# Nanobody design against an NADPH-dependent FMN reductase

A tyrosine on a short helix sits at the centre of this site on an NADPH-dependent FMN reductase from Bacteroidota. Around it lie a second helix and loops bearing arginine, lysine and glutamate. The binder is a 122-residue nanobody (VHH). Nothing here was measured: all structures and outcomes come from computational prediction.

Target sequence: MSMRLLTIGASSSRKSINRAFAIWAGQQFDADLDDVDLNDFEMPIYSEDRQAESGIPSLAHDFKSKIKACDGIIVSFAEHNGSYTAAFKNIIDWVSVIDKELWEQKPMLLLSTSPGRRGGKTLLELAVNDFPLRAGRVCAHFALPSFYANFENGIKDQTIRLEFDIAAGALREAIAASASTSY

Starting nanobody: QVQLVESGGGSAQPGGSLRLSCAVSGSTLSIVEMGWFRQAPGKQRELVARIERYLGETNYADSVKGRFTISRDNGWNTVYLQSNSLKPEDSAVYYCNVEMFDEEVEQFYDYWGQGTQVTVSS

Residues are numbered sequentially along each chain, with no antibody numbering scheme. In the starting model, the nanobody's Val32, Tyr54, Phe101 and Phe108 gather around that tyrosine, the target's Tyr148. Salt bridges reach the target's Arg14, Lys15, Arg19, Arg117 and Glu152.

All mutations are in the nanobody. Each mutant is built on and compared with the working design, the best so far.

## 1. Ser30Ala and Tyr54Leu

Ser30 in CDR1 grazes the target's Tyr148, while Tyr54 in CDR2 rests against the target's Phe147, Tyr148 and Phe151. The mutant is predicted to bind far more weakly and is dropped. It has no reliable docked position. Leucine may cover this aromatic patch less well than a flat ring does, though the effects of the two mutations cannot be separated.

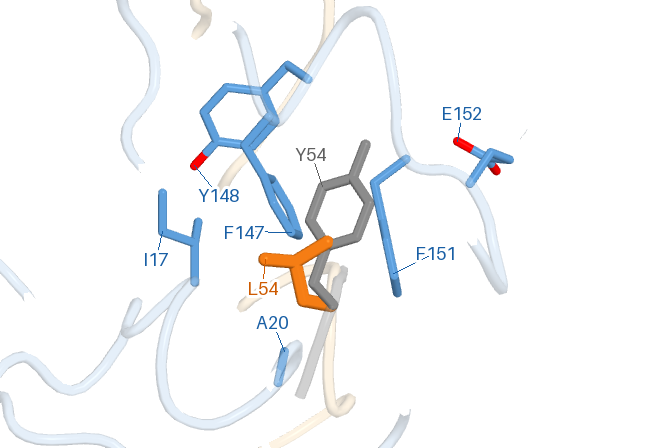
Tyr54Leu near the target's Phe147, Tyr148 and Phe151, with the old side chain in gray, the new one in orange and target residues in blue. Only one of the repeated predictions is pictured each time, with dashes for its possible hydrogen bonds; the description keeps to bonds found in a majority of the models.

## 2. Val32Leu

Val32 in CDR1 lies against the target's Tyr148. With leucine here, the nanobody comes out far behind in the prediction, so valine stays. The model cannot place the mutant with confidence. Both residues are hydrophobic, which points to shape: leucine is longer, branches farther from the backbone and may crowd the tyrosine.

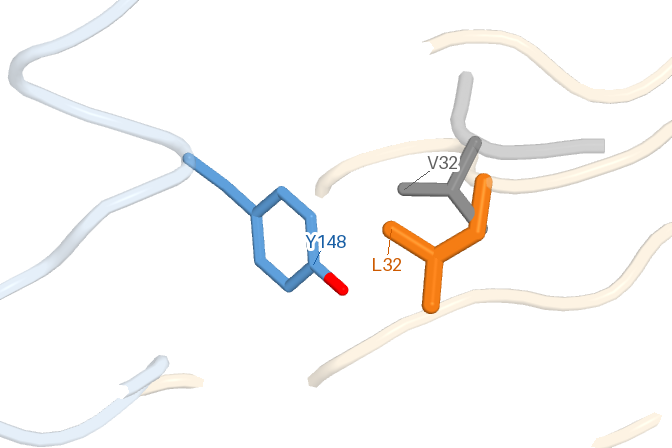
Val32Leu beside the target's Tyr148.

## 3. Arg50Val and Tyr54Asp

Arg50 in CDR2 touches the target's Arg14 despite their shared positive charge, and Tyr54 covers the aromatic patch. Predicted binding is much weaker, and neither mutation is kept. No convincing complex forms. A small, charged aspartate probably suits the aromatic surface poorly, and that cost could mask any relief from removing the arginine.

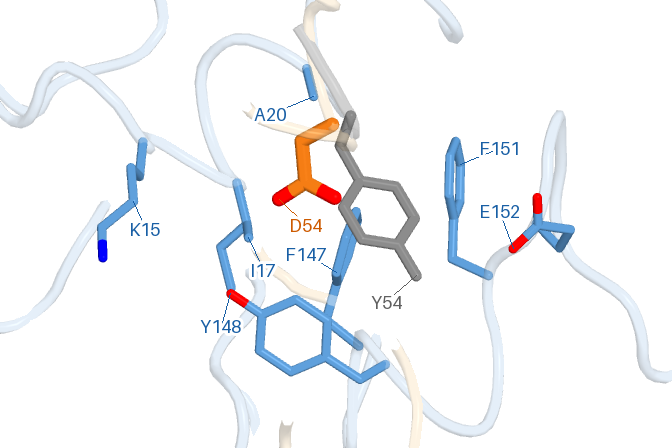
Tyr54Asp laid onto the earlier design's pose, near the target's Phe147, Tyr148 and Phe151.

## 4. Glu52Val

Glu52 in CDR2 leans on the target's Lys15 without forming a salt bridge. The mutant is predicted to bind more tightly and becomes the working design.

Val52 still touches Lys15. Much of a lysine side chain is hydrocarbon, so valine may give it a nonpolar partner without the cost of burying a carboxylate.

Other contacts shift too. The nanobody's Ser30 gains a hydrogen bond to the backbone of the target's Tyr148, and its Glu103 trades a hydrogen bond with the target's Ser146 for one with the Ala149 backbone. The nanobody's Glu33 and Arg50 lose contact with the target's Arg14, and Arg50 now lies near the like-charged Lys15.

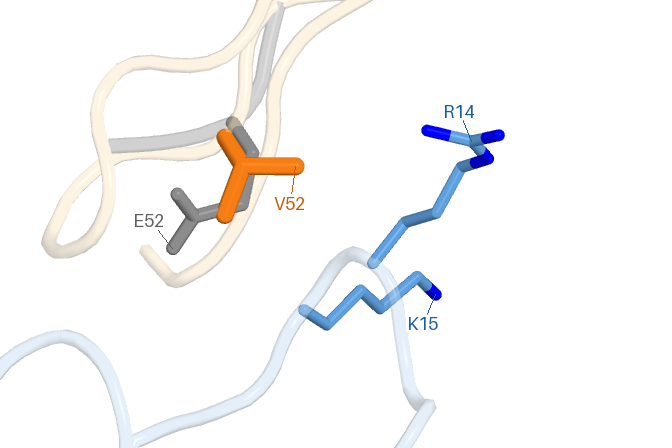
Glu52Val beside the target's Arg14 and Lys15.

## 5. Ser30Asn and Leu55Ile

Ser30 hydrogen-bonds to the backbone of the target's Tyr148, and Leu55 in CDR2 sits against the target's helical Arg19 and Ala20. This pair comes out behind in the prediction and is set aside. Ile55 keeps both neighbours, whereas Asn30 makes no lasting contact. Losing touch with Tyr148 is a plausible cause, although isoleucine's different branching may also contribute.

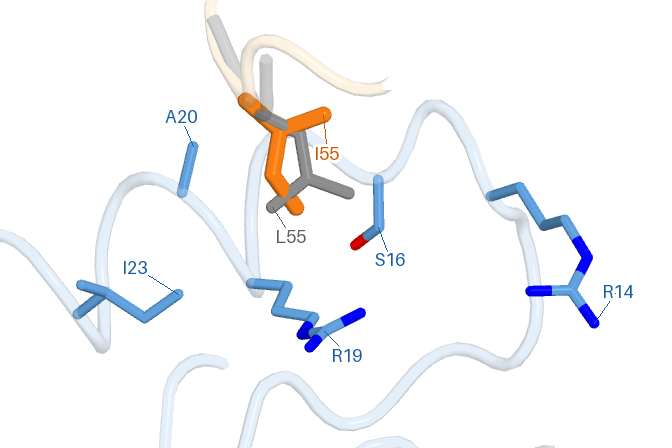
Leu55Ile near the target's Arg19, Ala20 and Ile23.

## 6. Ser30Asp and Tyr54Arg

Both original residues meet the target's Tyr148, Ser30 at its backbone and Tyr54 as part of the patch with Phe147 and Phe151. The mutant is predicted to bind much more weakly, and the working design stands. Its placement on the target is uncertain. Each mutation brings a charge to a largely nonpolar surface, and either could be responsible.

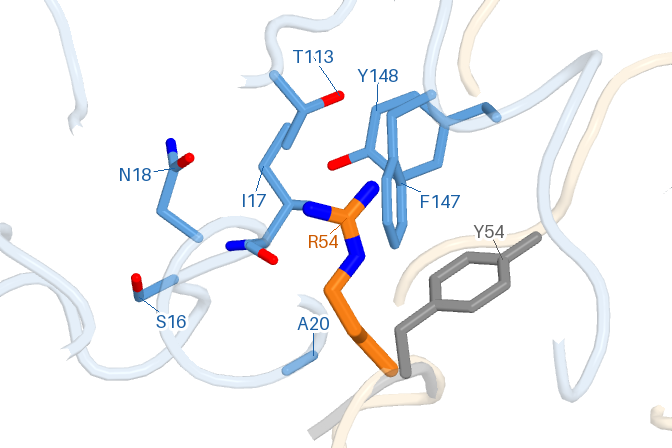
Tyr54Arg laid onto the earlier design's pose, near the target's Ala20, Phe147 and Tyr148.

## 7. Arg53Tyr

Arg53 in CDR2 forms a salt bridge with the target's Glu152. Tyrosine leaves the nanobody far behind in the prediction and is not kept. There is no dependable model of the complex. A neutral, rigid ring cannot replace the charge pairing, which suggests that this position needs a flexible, positive side chain.

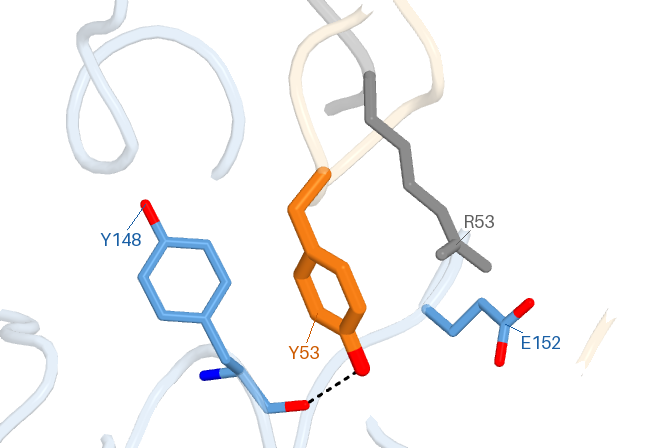
Arg53Tyr near the target's Tyr148 and Glu152.

## 8. Glu99Asp and Glu106Asp

In CDR3, Glu99 pairs with the target's Lys15. Glu106 rests on the target's Gly116 and engages Arg117 through a salt bridge and a backbone hydrogen bond. With both shortened, the nanobody is predicted to bind more weakly, so the glutamates remain.

Asp99 holds its salt bridge, but Asp106 only brushes Gly116. The nanobody's Ser30 and Glu103 also lose their hydrogen bonds to the target backbone, with Glu103 returning to the target's Ser146. Aspartate has the same charge but is one carbon shorter, probably too short at position 106 to reach Arg117.

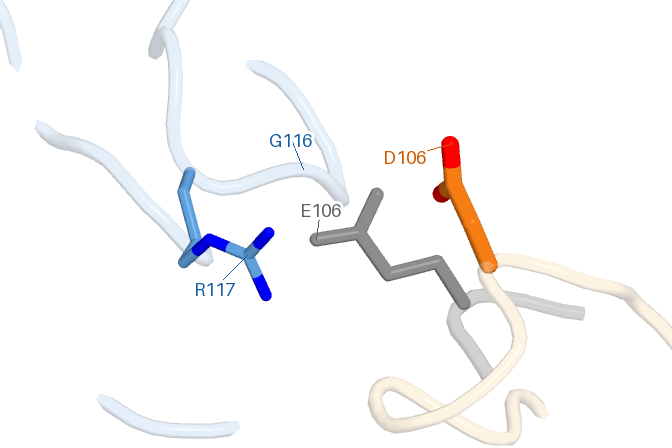
Glu106Asp beside the target's Gly116 and Arg117.

## 9. Phe101Leu

Phe101 in CDR3 contacts the target's Pro115 and Tyr148. The leucine mutant falls far behind in the prediction and is discarded. The model finds no trustworthy way to dock it. Aromatic rings pack well against both proline and tyrosine, so hydrophobicity alone seems insufficient here.

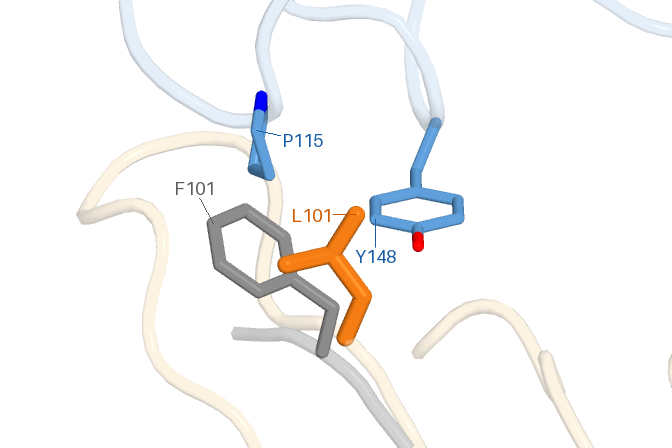
Phe101Leu laid onto the earlier design's pose, near the target's Pro115 and Tyr148.

## 10. Arg53Lys and Glu103Asn

Arg53 pairs with the target's Glu152, while Glu103 in CDR3 touches the target's Ala149 and hydrogen-bonds to its backbone. The mutant comes out ahead in the prediction, and both mutations enter the working design.

Lys53 preserves the salt bridge. Asn103 keeps the Ala149 contacts and also packs against Tyr148. Elsewhere, the nanobody's Tyr54 reaches the target's Glu152 and its Leu55 reaches Lys15, while its Arg50 is no longer close to that lysine. A compact, neutral amide may suit the helix better than a carboxylate, but the gain could come from either mutation.

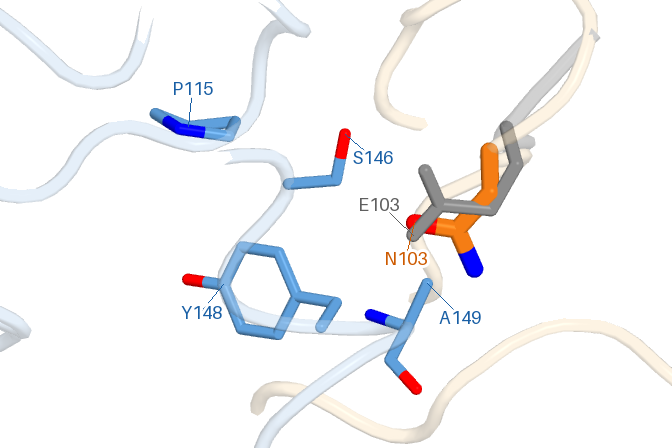
Glu103Asn near the target's Ser146, Tyr148 and Ala149.

## 11. Phe101Glu and Glu106Gln

Phe101 lies against the target's Pro115 and Tyr148, and Glu106 holds the target's loop at Gly116 and Arg117. Far weaker binding is predicted, and the pair is dropped. The mutant has no well-defined docked position. One mutation replaces a packing ring with a charge and the other removes a salt-bridging charge, so both are plausible causes.

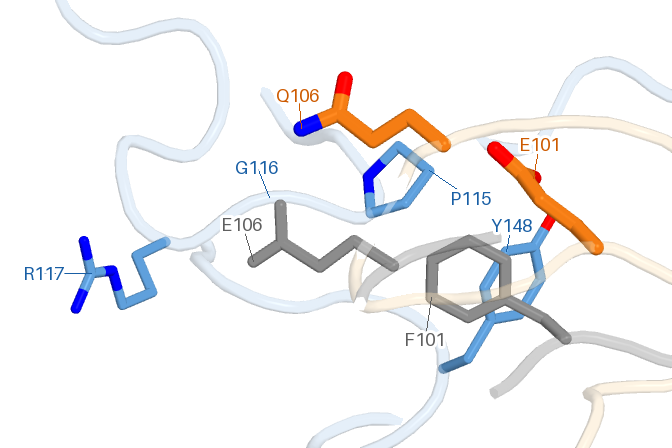
Phe101Glu and Glu106Gln near the target's Pro115, Gly116, Arg117 and Tyr148.

## 12. Ser30Val and Glu57Thr

Ser30 touches the target's Tyr148 and hydrogen-bonds to its backbone. Glu57 in CDR2 forms a salt bridge with the target's Arg19. This mutant is predicted to bind far more tightly and takes over as the working design.

Val30 packs against Tyr148 without the hydrogen bond, and Thr57 gives up the salt bridge, making only faint contact with the target's Arg14. The nanobody's Glu33 also loses a salt bridge to the target's Lys15, and its Glu106 loses the hydrogen bond to the Arg117 backbone. Valine may offer the tyrosine a better nonpolar surface, but the contacts do not explain so large a gain, and neither mutation is tested alone.

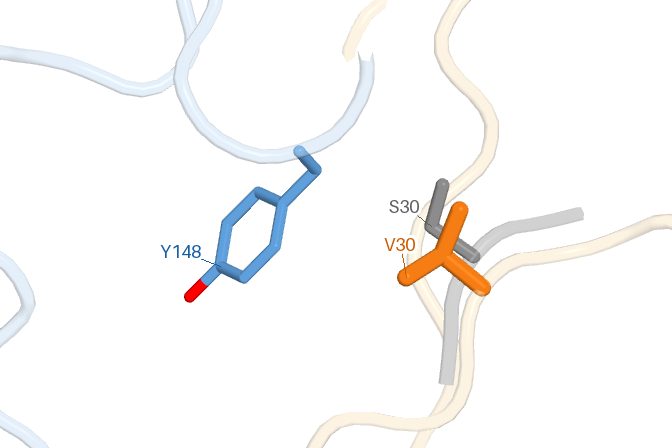
Ser30Val beside the target's Tyr148.

## 13. Glu33Gln

Glu33 in CDR1 now forms a salt bridge with the target's Arg14 and lies against Lys15. Glutamine comes out behind in the prediction, so glutamate stays. Gln33 only skims Lys15, and the nanobody's Arg50 loses its packing against Arg14, although its Tyr54 gains a hydrogen bond to the target's Glu152. Since glutamine is nearly the same size as glutamate, the negative charge is probably what matters beside this basic loop.

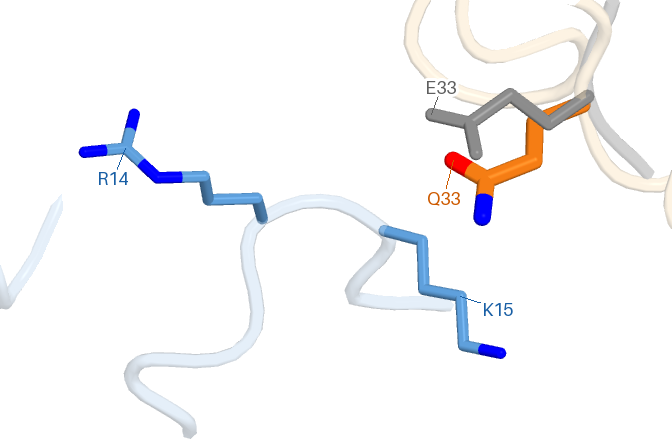
Glu33Gln beside the target's Arg14 and Lys15.

## 14. Val30Leu and Glu33Gln

Val30 rests on the target's Tyr148, while Glu33 engages the target's Arg14 and Lys15. Together the mutations are predicted to weaken binding greatly, and neither is kept.

Gln33 again loses the salt bridge. Leu30 extends to the target's Ala149, while the nanobody's Asn103 loses its Tyr148 contact and its hydrogen bond to Ala149. The nanobody's Glu106 regains its hydrogen bond to the target's Arg117 backbone. Glu33Gln alone costs less, so leucine appears to add a penalty, perhaps by crowding Asn103.

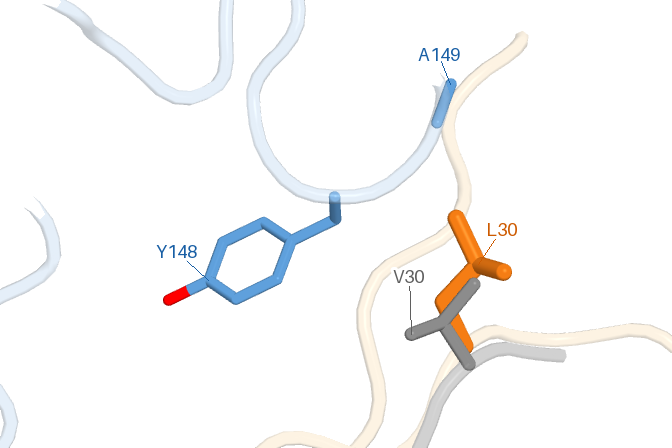
Val30Leu beside the target's Tyr148 and Ala149.

## 15. Asp110Asn

Asp110 in CDR3 has no persistent contact with the target. The mutant comes out about level in the prediction and is not carried forward. Asn110 also stays clear of the target, so the charge here seems to matter little.

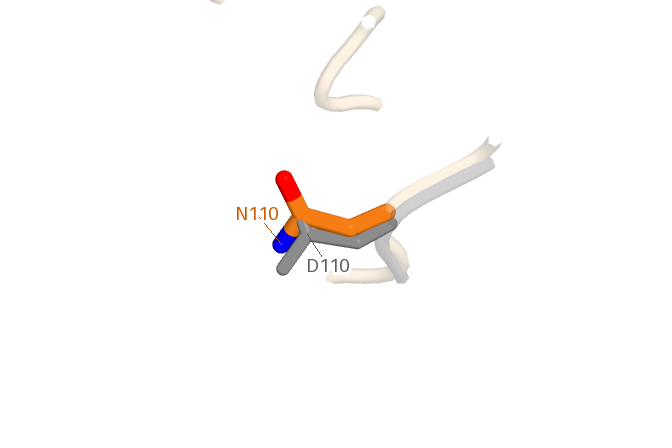
Asp110Asn, with no target residue close enough to be drawn.

## 16. Thr57Ser and Phe101Tyr

Thr57 lightly touches the target's Arg14, and Phe101 sits against the target's Pro115 and Tyr148. Predicted binding is essentially unchanged, and the working design stays as it is. Ser57 makes the same light contact. Tyr101 keeps the ring's packing and adds a hydrogen bond to the Pro115 backbone. Both swaps appear tolerated, though opposing effects could cancel.

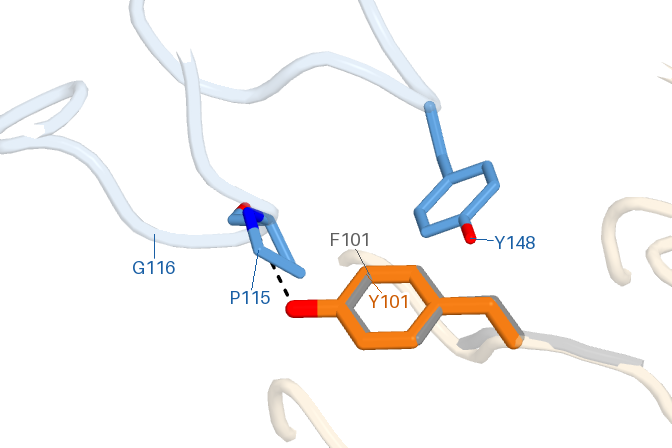
Phe101Tyr near the target's Pro115, Gly116 and Tyr148.

## 17. Tyr54Met

Tyr54 spans the target's Phe147, Tyr148 and Phe151. With methionine, the nanobody is predicted to bind more weakly, so tyrosine is retained. Met54 reaches Phe147 and Tyr148 but misses Phe151, and the nanobody's neighbouring Lys53 loses its salt bridge with the target's Glu152. A flexible, nonpolar chain seems able to replace only part of the ring's broad surface.

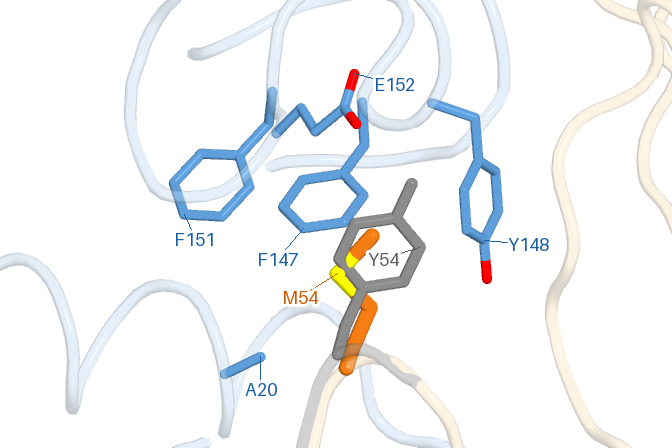
Tyr54Met near the target's Phe147, Tyr148, Phe151 and Glu152.

## The final design

The best design overall is mutant 12, which carries Ser30Val, Glu52Val, Arg53Lys, Glu57Thr and Glu103Asn. It is predicted to bind far more tightly than the starting nanobody, and its interface is modelled with confidence.

Final sequence: QVQLVESGGGSAQPGGSLRLSCAVSGSTLVIVEMGWFRQAPGKQRELVARIVKYLGTTNYADSVKGRFTISRDNGWNTVYLQSNSLKPEDSAVYYCNVEMFDNEVEQFYDYWGQGTQVTVSS

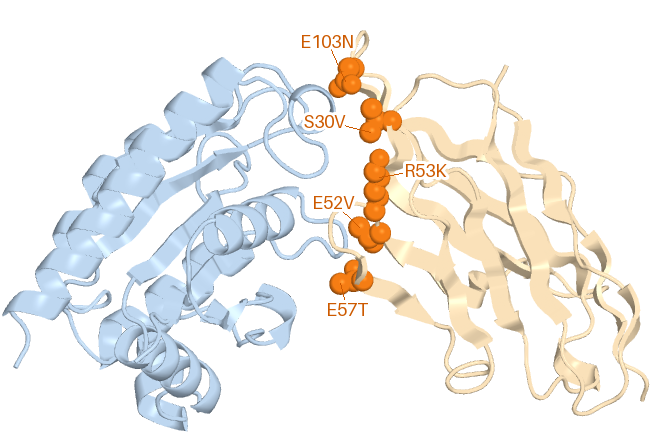
The final complex, with the target in pale blue, the nanobody in pale orange and the side chains that differ from the start as orange spheres.

## What this target wants from a binder

The predictions favor a close-fitting, mostly nonpolar shell around the target's Tyr148. On the nanobody, that means valines at 30 and 32, tyrosine at 54 to reach across to Phe147 and Phe151, and phenylalanine or tyrosine at 101 against Pro115. The nanobody's Phe108 completes the shell but is never varied, and its Asn103 adds a hydrogen bond to the target's Ala149 backbone.

Around this core, they favor glutamate at 33 for the target's Arg14, lysine or arginine at 53 for Glu152, and probably a full-length glutamate at 106 for Arg117. The target's Lys15 is met by an acid at 99 and by valine at 52, which fares better than glutamate. Leucine at 55 covers the target's Arg19 and Ala20, and a small, neutral residue at 57 can do without the Arg19 salt bridge.

The changes to avoid, according to the predictions, are leucine in place of the valine at 30 or 32, loss of the ring at 54 or 101, and loss of the charge at 33 or 53.